Side-chain swaps in a nanobody against a Pantoea LuxR-type domain

The target was an HTH luxR-type domain-containing protein from Pantoea, or possibly one domain of it. Its site was largely helical, centred on the stretch from Leu39 to Arg50.

Target sequence: MELKNRHGQKVSLTTDEISLTWFFMTGMEMNKIADWMALPVHAAYYIKQRLMKKLGVKNNSEFIIWFINYRETSENEKAAQSIPERRVGIIK

Starting nanobody: QVQLQESGGGLVQAGGSLRLSCAASGNINDDIAVGWYRQAPGKEREFVAGIRIDNPLYADSVKGRFTISRDNAKNTVYLQMNSLKPEDTAVYYCAAYDESTSRAYWGQGTQVTVSS

Structure prediction before any mutation:
């Protein structure tokens, strides 16, 4: 899955990275996330570490803020698909 | 397949040190993350430390006291345990996770007993 990281760069997340993101945002602790993903705990921590590096986030707070902004941006992009004027280069 | 064998456990007085070894029969390459876990009687197994390549992870309860390392030539991961406390008493297990196959491998465990 491709998306934009904290710095606006396109990155690709694996299925495990996507799953971990959604479990984490529900407030699930890493031990439980690992259990739900059928992984040893250390494996889940390394997946999260790789994921956070891709996203350019340094801690859980930045990860959560990125996710909120990602969700908001995705909703705005869906709405903007109905507004052609935004695609005609006003930002140049 | 990967087979893991822990060693280096034993009885030690509080404040002492032990080094645990996790020897692998298969190649522990850069794609394999190795972790140490422990289980005390009547308690759930808990994560202690992990290593992938040269990137260690530690549980908060052992930070500053335990050091994980790997020796690729010997295909072995070490857990250096310093400043041991009675609450560190447990059976210690190593585990390898191969992300390419989504398979985990566990050792049989080695007993660590810390007397007060």

Residues were numbered sequentially along each chain, without an antibody numbering scheme. All structures and binding effects were computed, and none was measured. The starting design was the first running best, and each trial swapped binder residues in the running best and was compared with it.

Trial 1. A33Y/G35S/L57F enlarged three residues. In CDR1, Ala33 and Gly35 had made backbone hydrogen bonds to target His42. Ala33 also lay against target Tyr46, and Leu57 in CDR2 against target Tyr45 and Tyr46. Predicted affinity fell sharply, and no reliable pose emerged. Crowding was plausible, but no single swap could be blamed.

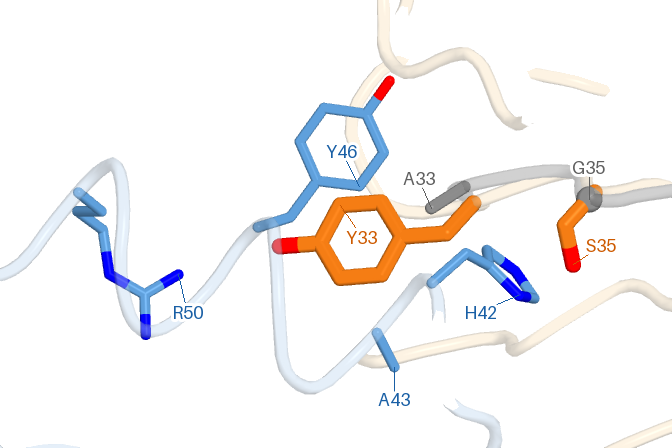
A33Y and G35S near target His42, Ala43, Tyr46 and Arg50, with old side chains gray, new ones orange and target residues blue. Throughout, dashed lines are the polar contacts of just the one model drawn; the text follows the consensus of the predictions, so the two can differ.

Trial 2. In V34S/G50Q/Y97F, Val34 had grazed target His42, the Gly50 backbone had bonded to target Tyr46, and Tyr97 in CDR3 had rested on target Leu39, Pro40 and Ala43. The combination was predicted to be strongly deleterious. Its placement was uncertain, though glutamine may have lacked room where glycine had been.

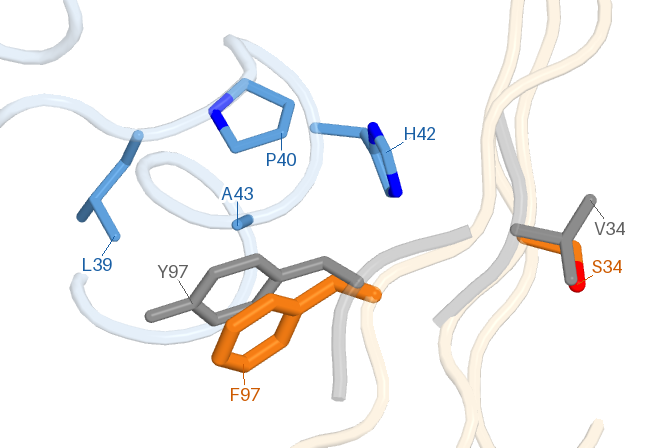
Y97F and V34S beside target Leu39, Pro40, His42 and Ala43.

Trial 3. E99R reversed a CDR3 charge. Glu99 had formed a salt bridge with target Arg50 while lying near the like-charged target Asp16. Predicted binding was greatly reduced, with no dependable pose. The salt bridge probably mattered more than the nearby repulsion, and arginine would have faced another positive charge.

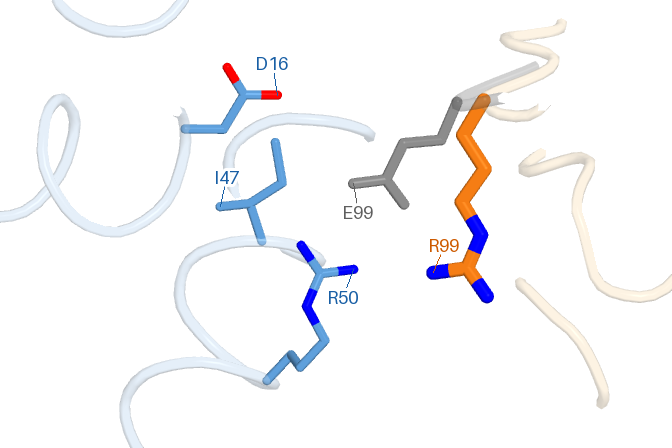
E99R with target Asp16, Ile47 and Arg50.

Trial 4. S102R replaced a CDR3 serine that had no consistent contact with the target. Predicted affinity rose, and the variant became the running best. Arg102 formed a salt bridge with target Asp16 and a hydrogen bond to the backbone of target Met37. Its long, positive side chain apparently reached partners that serine could not, while leaving Glu99 in place.

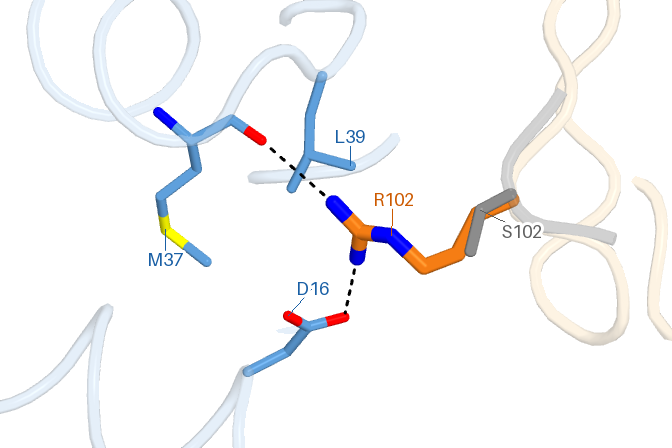
S102R with target Asp16, Met37 and Leu39.

Trial 5. P56M/E99W/R102V changed Pro56 in CDR2, which had only brushed target Tyr46, along with Glu99 and Arg102, the partners of target Arg50 and Asp16. The variant badly underperformed in silico and had no trustworthy pose. Neither tryptophan nor valine could form a salt bridge, which offered a likely explanation.

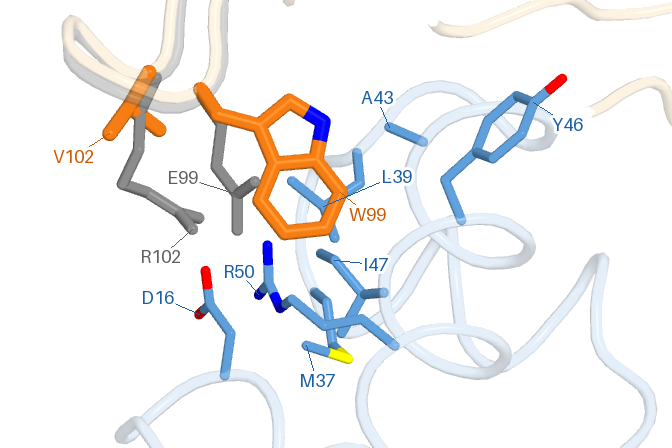
E99W and R102V among target Asp16, Met37, Leu39, Ala43, Tyr46, Ile47 and Arg50.

Trial 6. P56F/A95M/R102H altered Pro56 and Ala95, in marginal contact with target Tyr46 and His42 respectively, and Arg102, paired with target Asp16. Predicted affinity dropped steeply, and the complex could not be placed with confidence. Histidine, shorter and mostly uncharged, was probably a poor substitute for arginine, but the added bulk elsewhere could also have been responsible.

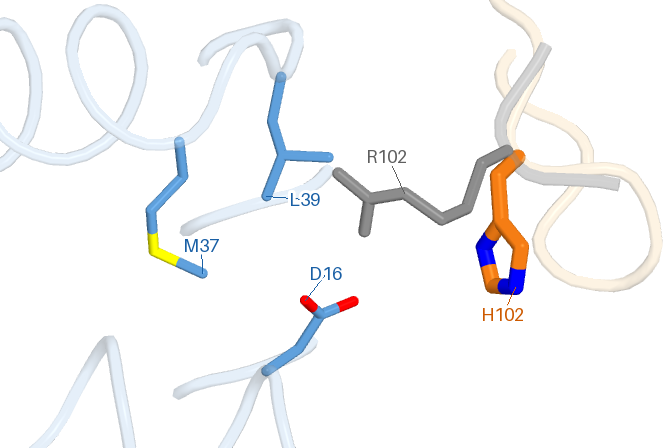
R102H near target Asp16, Met37 and Leu39.

Trial 7. L57P replaced the leucine lying against target Tyr45 and Tyr46. This was predicted to be highly deleterious. Pro57 retained only the Tyr45 contact, and the backbones of binder Gly50, Ile51 and Arg52 lost their hydrogen bonds to target Tyr46. Binder Arg52 and Asp54 gained contacts with target Gln49, apparently too little to compensate for loosening the hold on Tyr46.

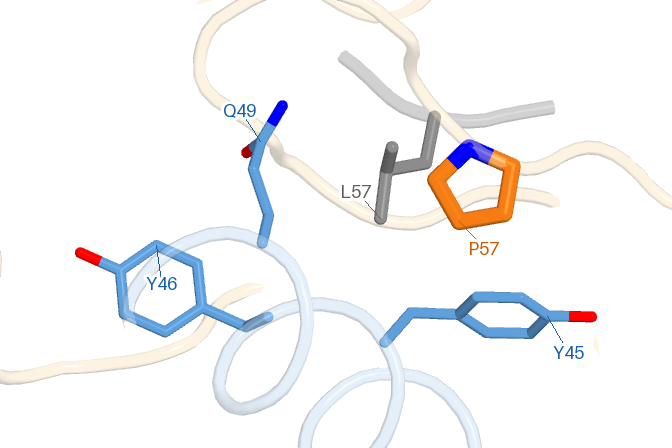
L57P beside target Tyr45, Tyr46 and Gln49.

Trial 8. P56A/L57I/A95F swapped Leu57, on the same two target tyrosines, together with Pro56 and Ala95, at the fringes of target Tyr46 and His42. Predicted binding was much reduced, and no convincing pose remained. A phenyl ring at position 95 may have been too large, although the CDR2 swaps could also have reshaped their loop.

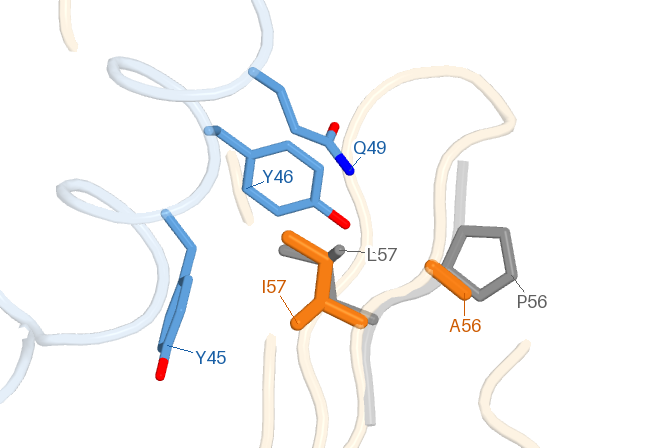
L57I and P56A near target Tyr45, Tyr46 and Gln49.

Trial 9. G35Q/L57M/R102N involved Gly35, by then in faint contact with target His42, Leu57 on target Tyr45 and Tyr46, and Arg102 at target Asp16 and Met37. This design underperformed in silico by a wide margin. With its pose unresolved, added bulk at position 35 and lost charge at 102 both remained possible causes.

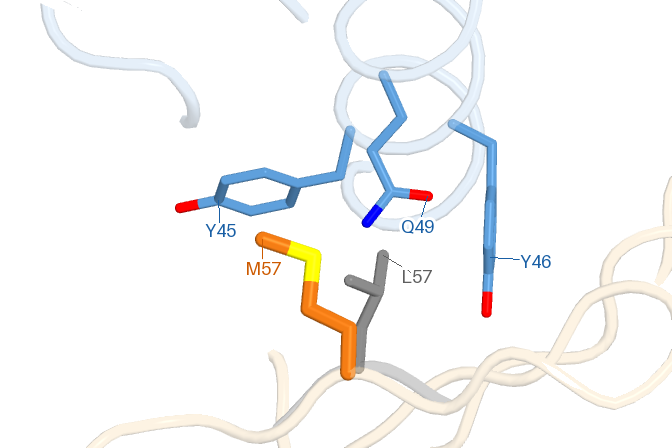
L57M with target Tyr45, Tyr46 and Gln49.

Trial 10. A33S/N55D/R102S changed Ala33, at target His42 and Tyr46, and Asn55, hydrogen-bonded to target Tyr46 and Gln49, and reverted Arg102, the partner of target Asp16. Predicted binding was essentially unchanged, and the running best was retained. Ser33 added a side-chain hydrogen bond to His42, Asp55 preserved the asparagine's contacts, and Ser102 made no lasting contact. Binder Glu99 also no longer sat close to Asp16. That relief and the extra bond may have offset losing the arginine.

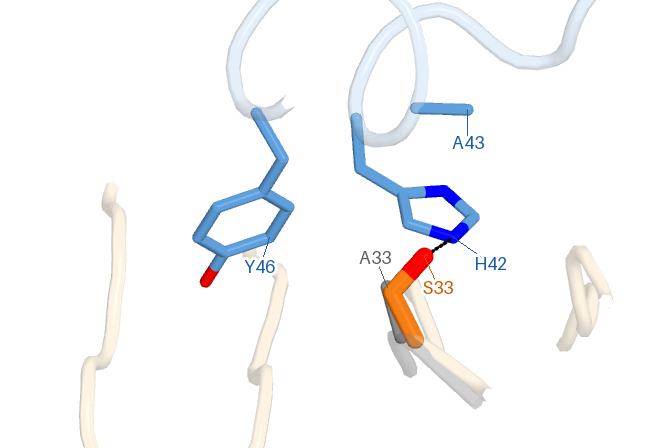
A33S beside target His42, Ala43 and Tyr46.

Trial 11. V34M/G35R/A104G enlarged two residues that had skimmed target His42 and trimmed Ala104, which had touched target Pro40. A large fall in predicted affinity followed, without a credible pose. All three replacements of Gly35 so far had appeared in such variants, suggesting little room there, although none was tested alone.

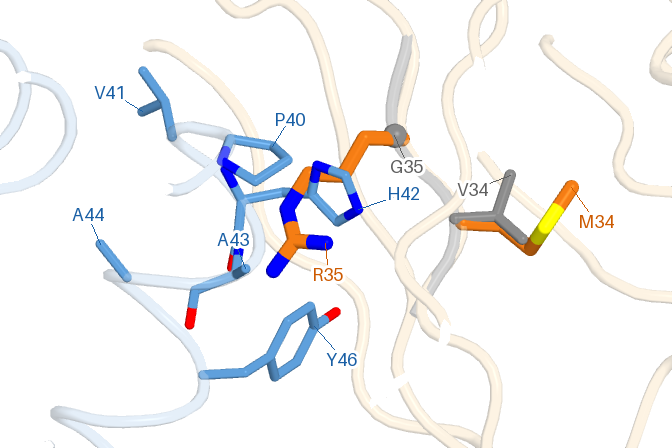
G35R and V34M near target Pro40, Val41, His42, Ala43, Ala44 and Tyr46.

Trial 12. R52I replaced a CDR2 arginine that had lain against target Tyr46 and bonded to it through the backbone. The swap was predicted to be deleterious. Ile52 contacted target Tyr45, Tyr46 and Gln49, and binder Ile53 and Glu99 gained packing on Tyr46. However, the backbone hydrogen bonds to Tyr46 from binder positions 50, 51, 52 and 55 disappeared, and the extra packing seemingly did not repay them.

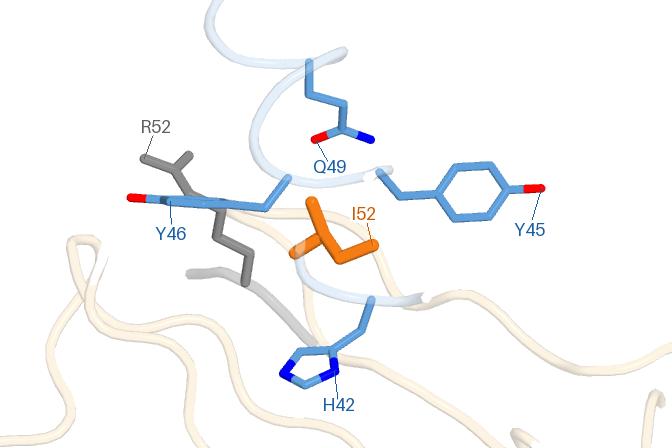
R52I with target His42, Tyr45, Tyr46 and Gln49.

Trial 13. In I51P/Y97F/R102G, the Ile51 backbone had bonded to target Tyr46, Tyr97 had covered target Leu39, Pro40 and Ala43, and Arg102 had paired with target Asp16. Predicted binding was severely reduced, and the pose was unreliable. Proline may have distorted the CDR2 backbone, and glycine could not keep the salt bridge. As in trial 2, the effect of Y97F could not be separated.

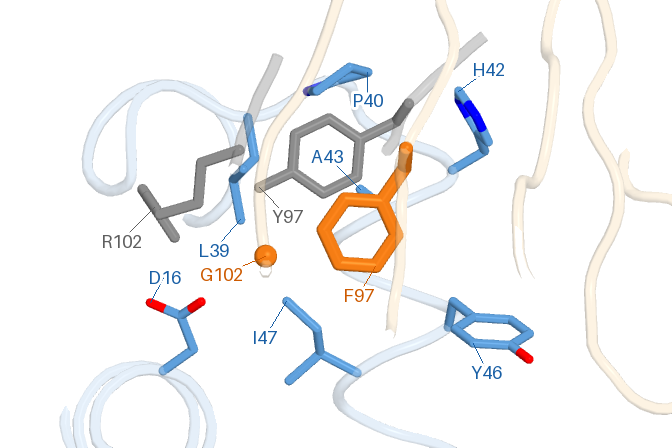
Y97F and R102G among target Asp16, Leu39, Pro40, His42, Ala43, Tyr46 and Ile47.

Trial 14. A33P/I53E/L57P changed Ala33, at target His42 and Tyr46, Ile53, which had no stable target contact, and Leu57, on target Tyr45 and Tyr46. The variant outperformed the running best in silico and replaced it. Pro33 kept alanine's contacts and added packing on His42, Glu53 formed a salt bridge with target Lys53, and Pro57 touched Tyr45. Binder Gly50 and Ile51 again lost their bonds to Tyr46, and binder Tyr37 lost packing on target Val41. In exchange, the backbones of binder Asp30 and Ala95 bonded to Tyr46 and His42 respectively, and binder Arg52 met target Gln49. Since L57P alone had been predicted to be deleterious, one or both companion swaps probably compensated for it.

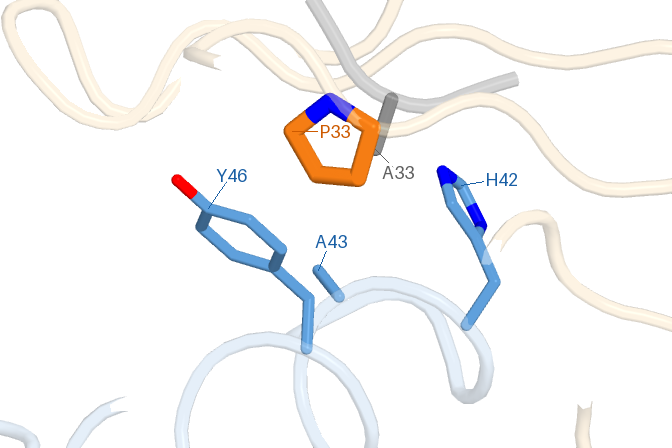
A33P beside target His42, Ala43 and Tyr46.

Trial 15. I32T/R52I/D54G replaced Ile32, which had no regular target contact, Arg52, now resting on target Gln49, and Asp54, hydrogen-bonded to that glutamine. Predicted binding was improved, and all three swaps were carried forward. Ile52 packed against target Tyr45, Tyr46 and Gln49, while Thr32 and Gly54 made no persistent contacts. The binder Glu53 backbone bonded to Gln49, and binder Asp31 took over from Asp30 in bonding to Tyr46. Isoleucine may have suited this background because the Gly50 and Ile51 bonds it had disrupted in trial 12 were already gone, but its contribution was not isolated.

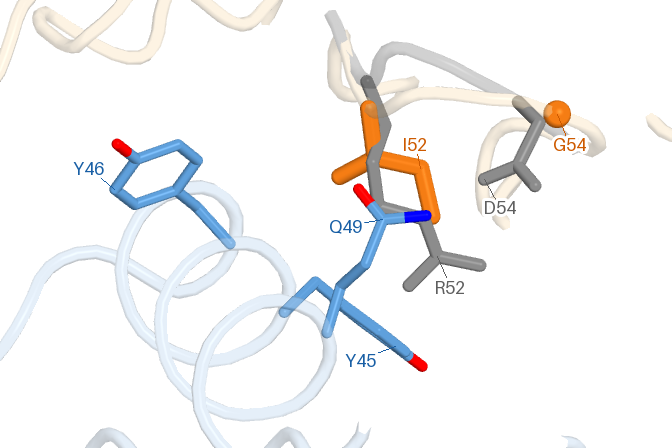
R52I and D54G near target Tyr45, Tyr46 and Gln49.

Trial 16. P33Y/V34I/E99Y swapped Pro33, on target His42 and Tyr46, Val34, at the edge of His42, and Glu99, paired with target Arg50. Predicted affinity fell heavily. Tyr33 kept the backbone bond to His42 but packed on target Ala43 and Tyr46, and Ile34 remained marginal. Tyr99 hydrogen-bonded to target Asp16 and lay against target Ile47 and Arg50. The Arg50 salt bridge was lost, as were the bonds from binder Asp31 to Tyr46 and binder Arg102 to target Met37. Aromatic bulk apparently could not replace these polar contacts.

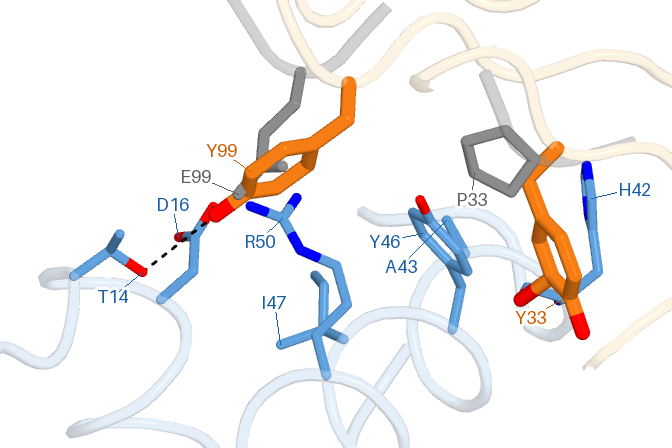
E99Y and P33Y among target Thr14, Asp16, His42, Ala43, Tyr46, Ile47 and Arg50.

The best design overall came from trial 15 and carried I32T/A33P/R52I/I53E/D54G/L57P/S102R. It far outperformed the start in silico, with a confidently modelled interface.

Final nanobody: QVQLQESGGGLVQAGGSLRLSCAASGNINDDTPVGWYRQAPGKEREFVAGIIEGNPPYADSVKGRFTISRDNAKNTVYLQMNSLKPEDTAVYYCAAYDESTRRAYWGQGTQVTVSS

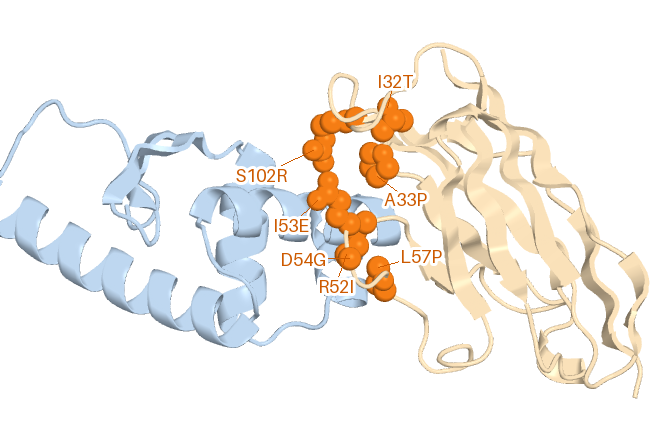
The whole final complex, with the target pale blue, the binder pale orange and side chains differing from the start as orange spheres.

The predictions favored a binder that enclosed target His42 and covered target Tyr45 and Tyr46. Compact residues suited the His42 side, where binder Pro33 and Ala95 supplied backbone hydrogen bonds and Gly35 stayed small. Framework Tyr37 added hydrogen bonds to target Val41 and His42, and framework Phe47 packed on both and on Tyr45. Nonpolar Ile52 and Pro57 covered the target tyrosines, with binder Asp31 bonding to Tyr46, while binder Tyr97 lay over target Leu39, Pro40 and Ala43.

Around this core, the predictions favored complementary charges: binder Glu99 for target Arg50, binder Glu53 for target Lys53, and binder Arg102 for target Asp16. Only Arg102 was predicted to be beneficial in isolation, and even its loss could be offset. They disfavored replacing Glu99 and, on evidence from combined swaps, adding bulk at binder positions 33, 35, 50 or 95. They also disfavored giving up backbone hydrogen bonds to target Tyr46 without compensation, since L57P and R52I were each predicted to be deleterious alone and were retained only alongside other swaps.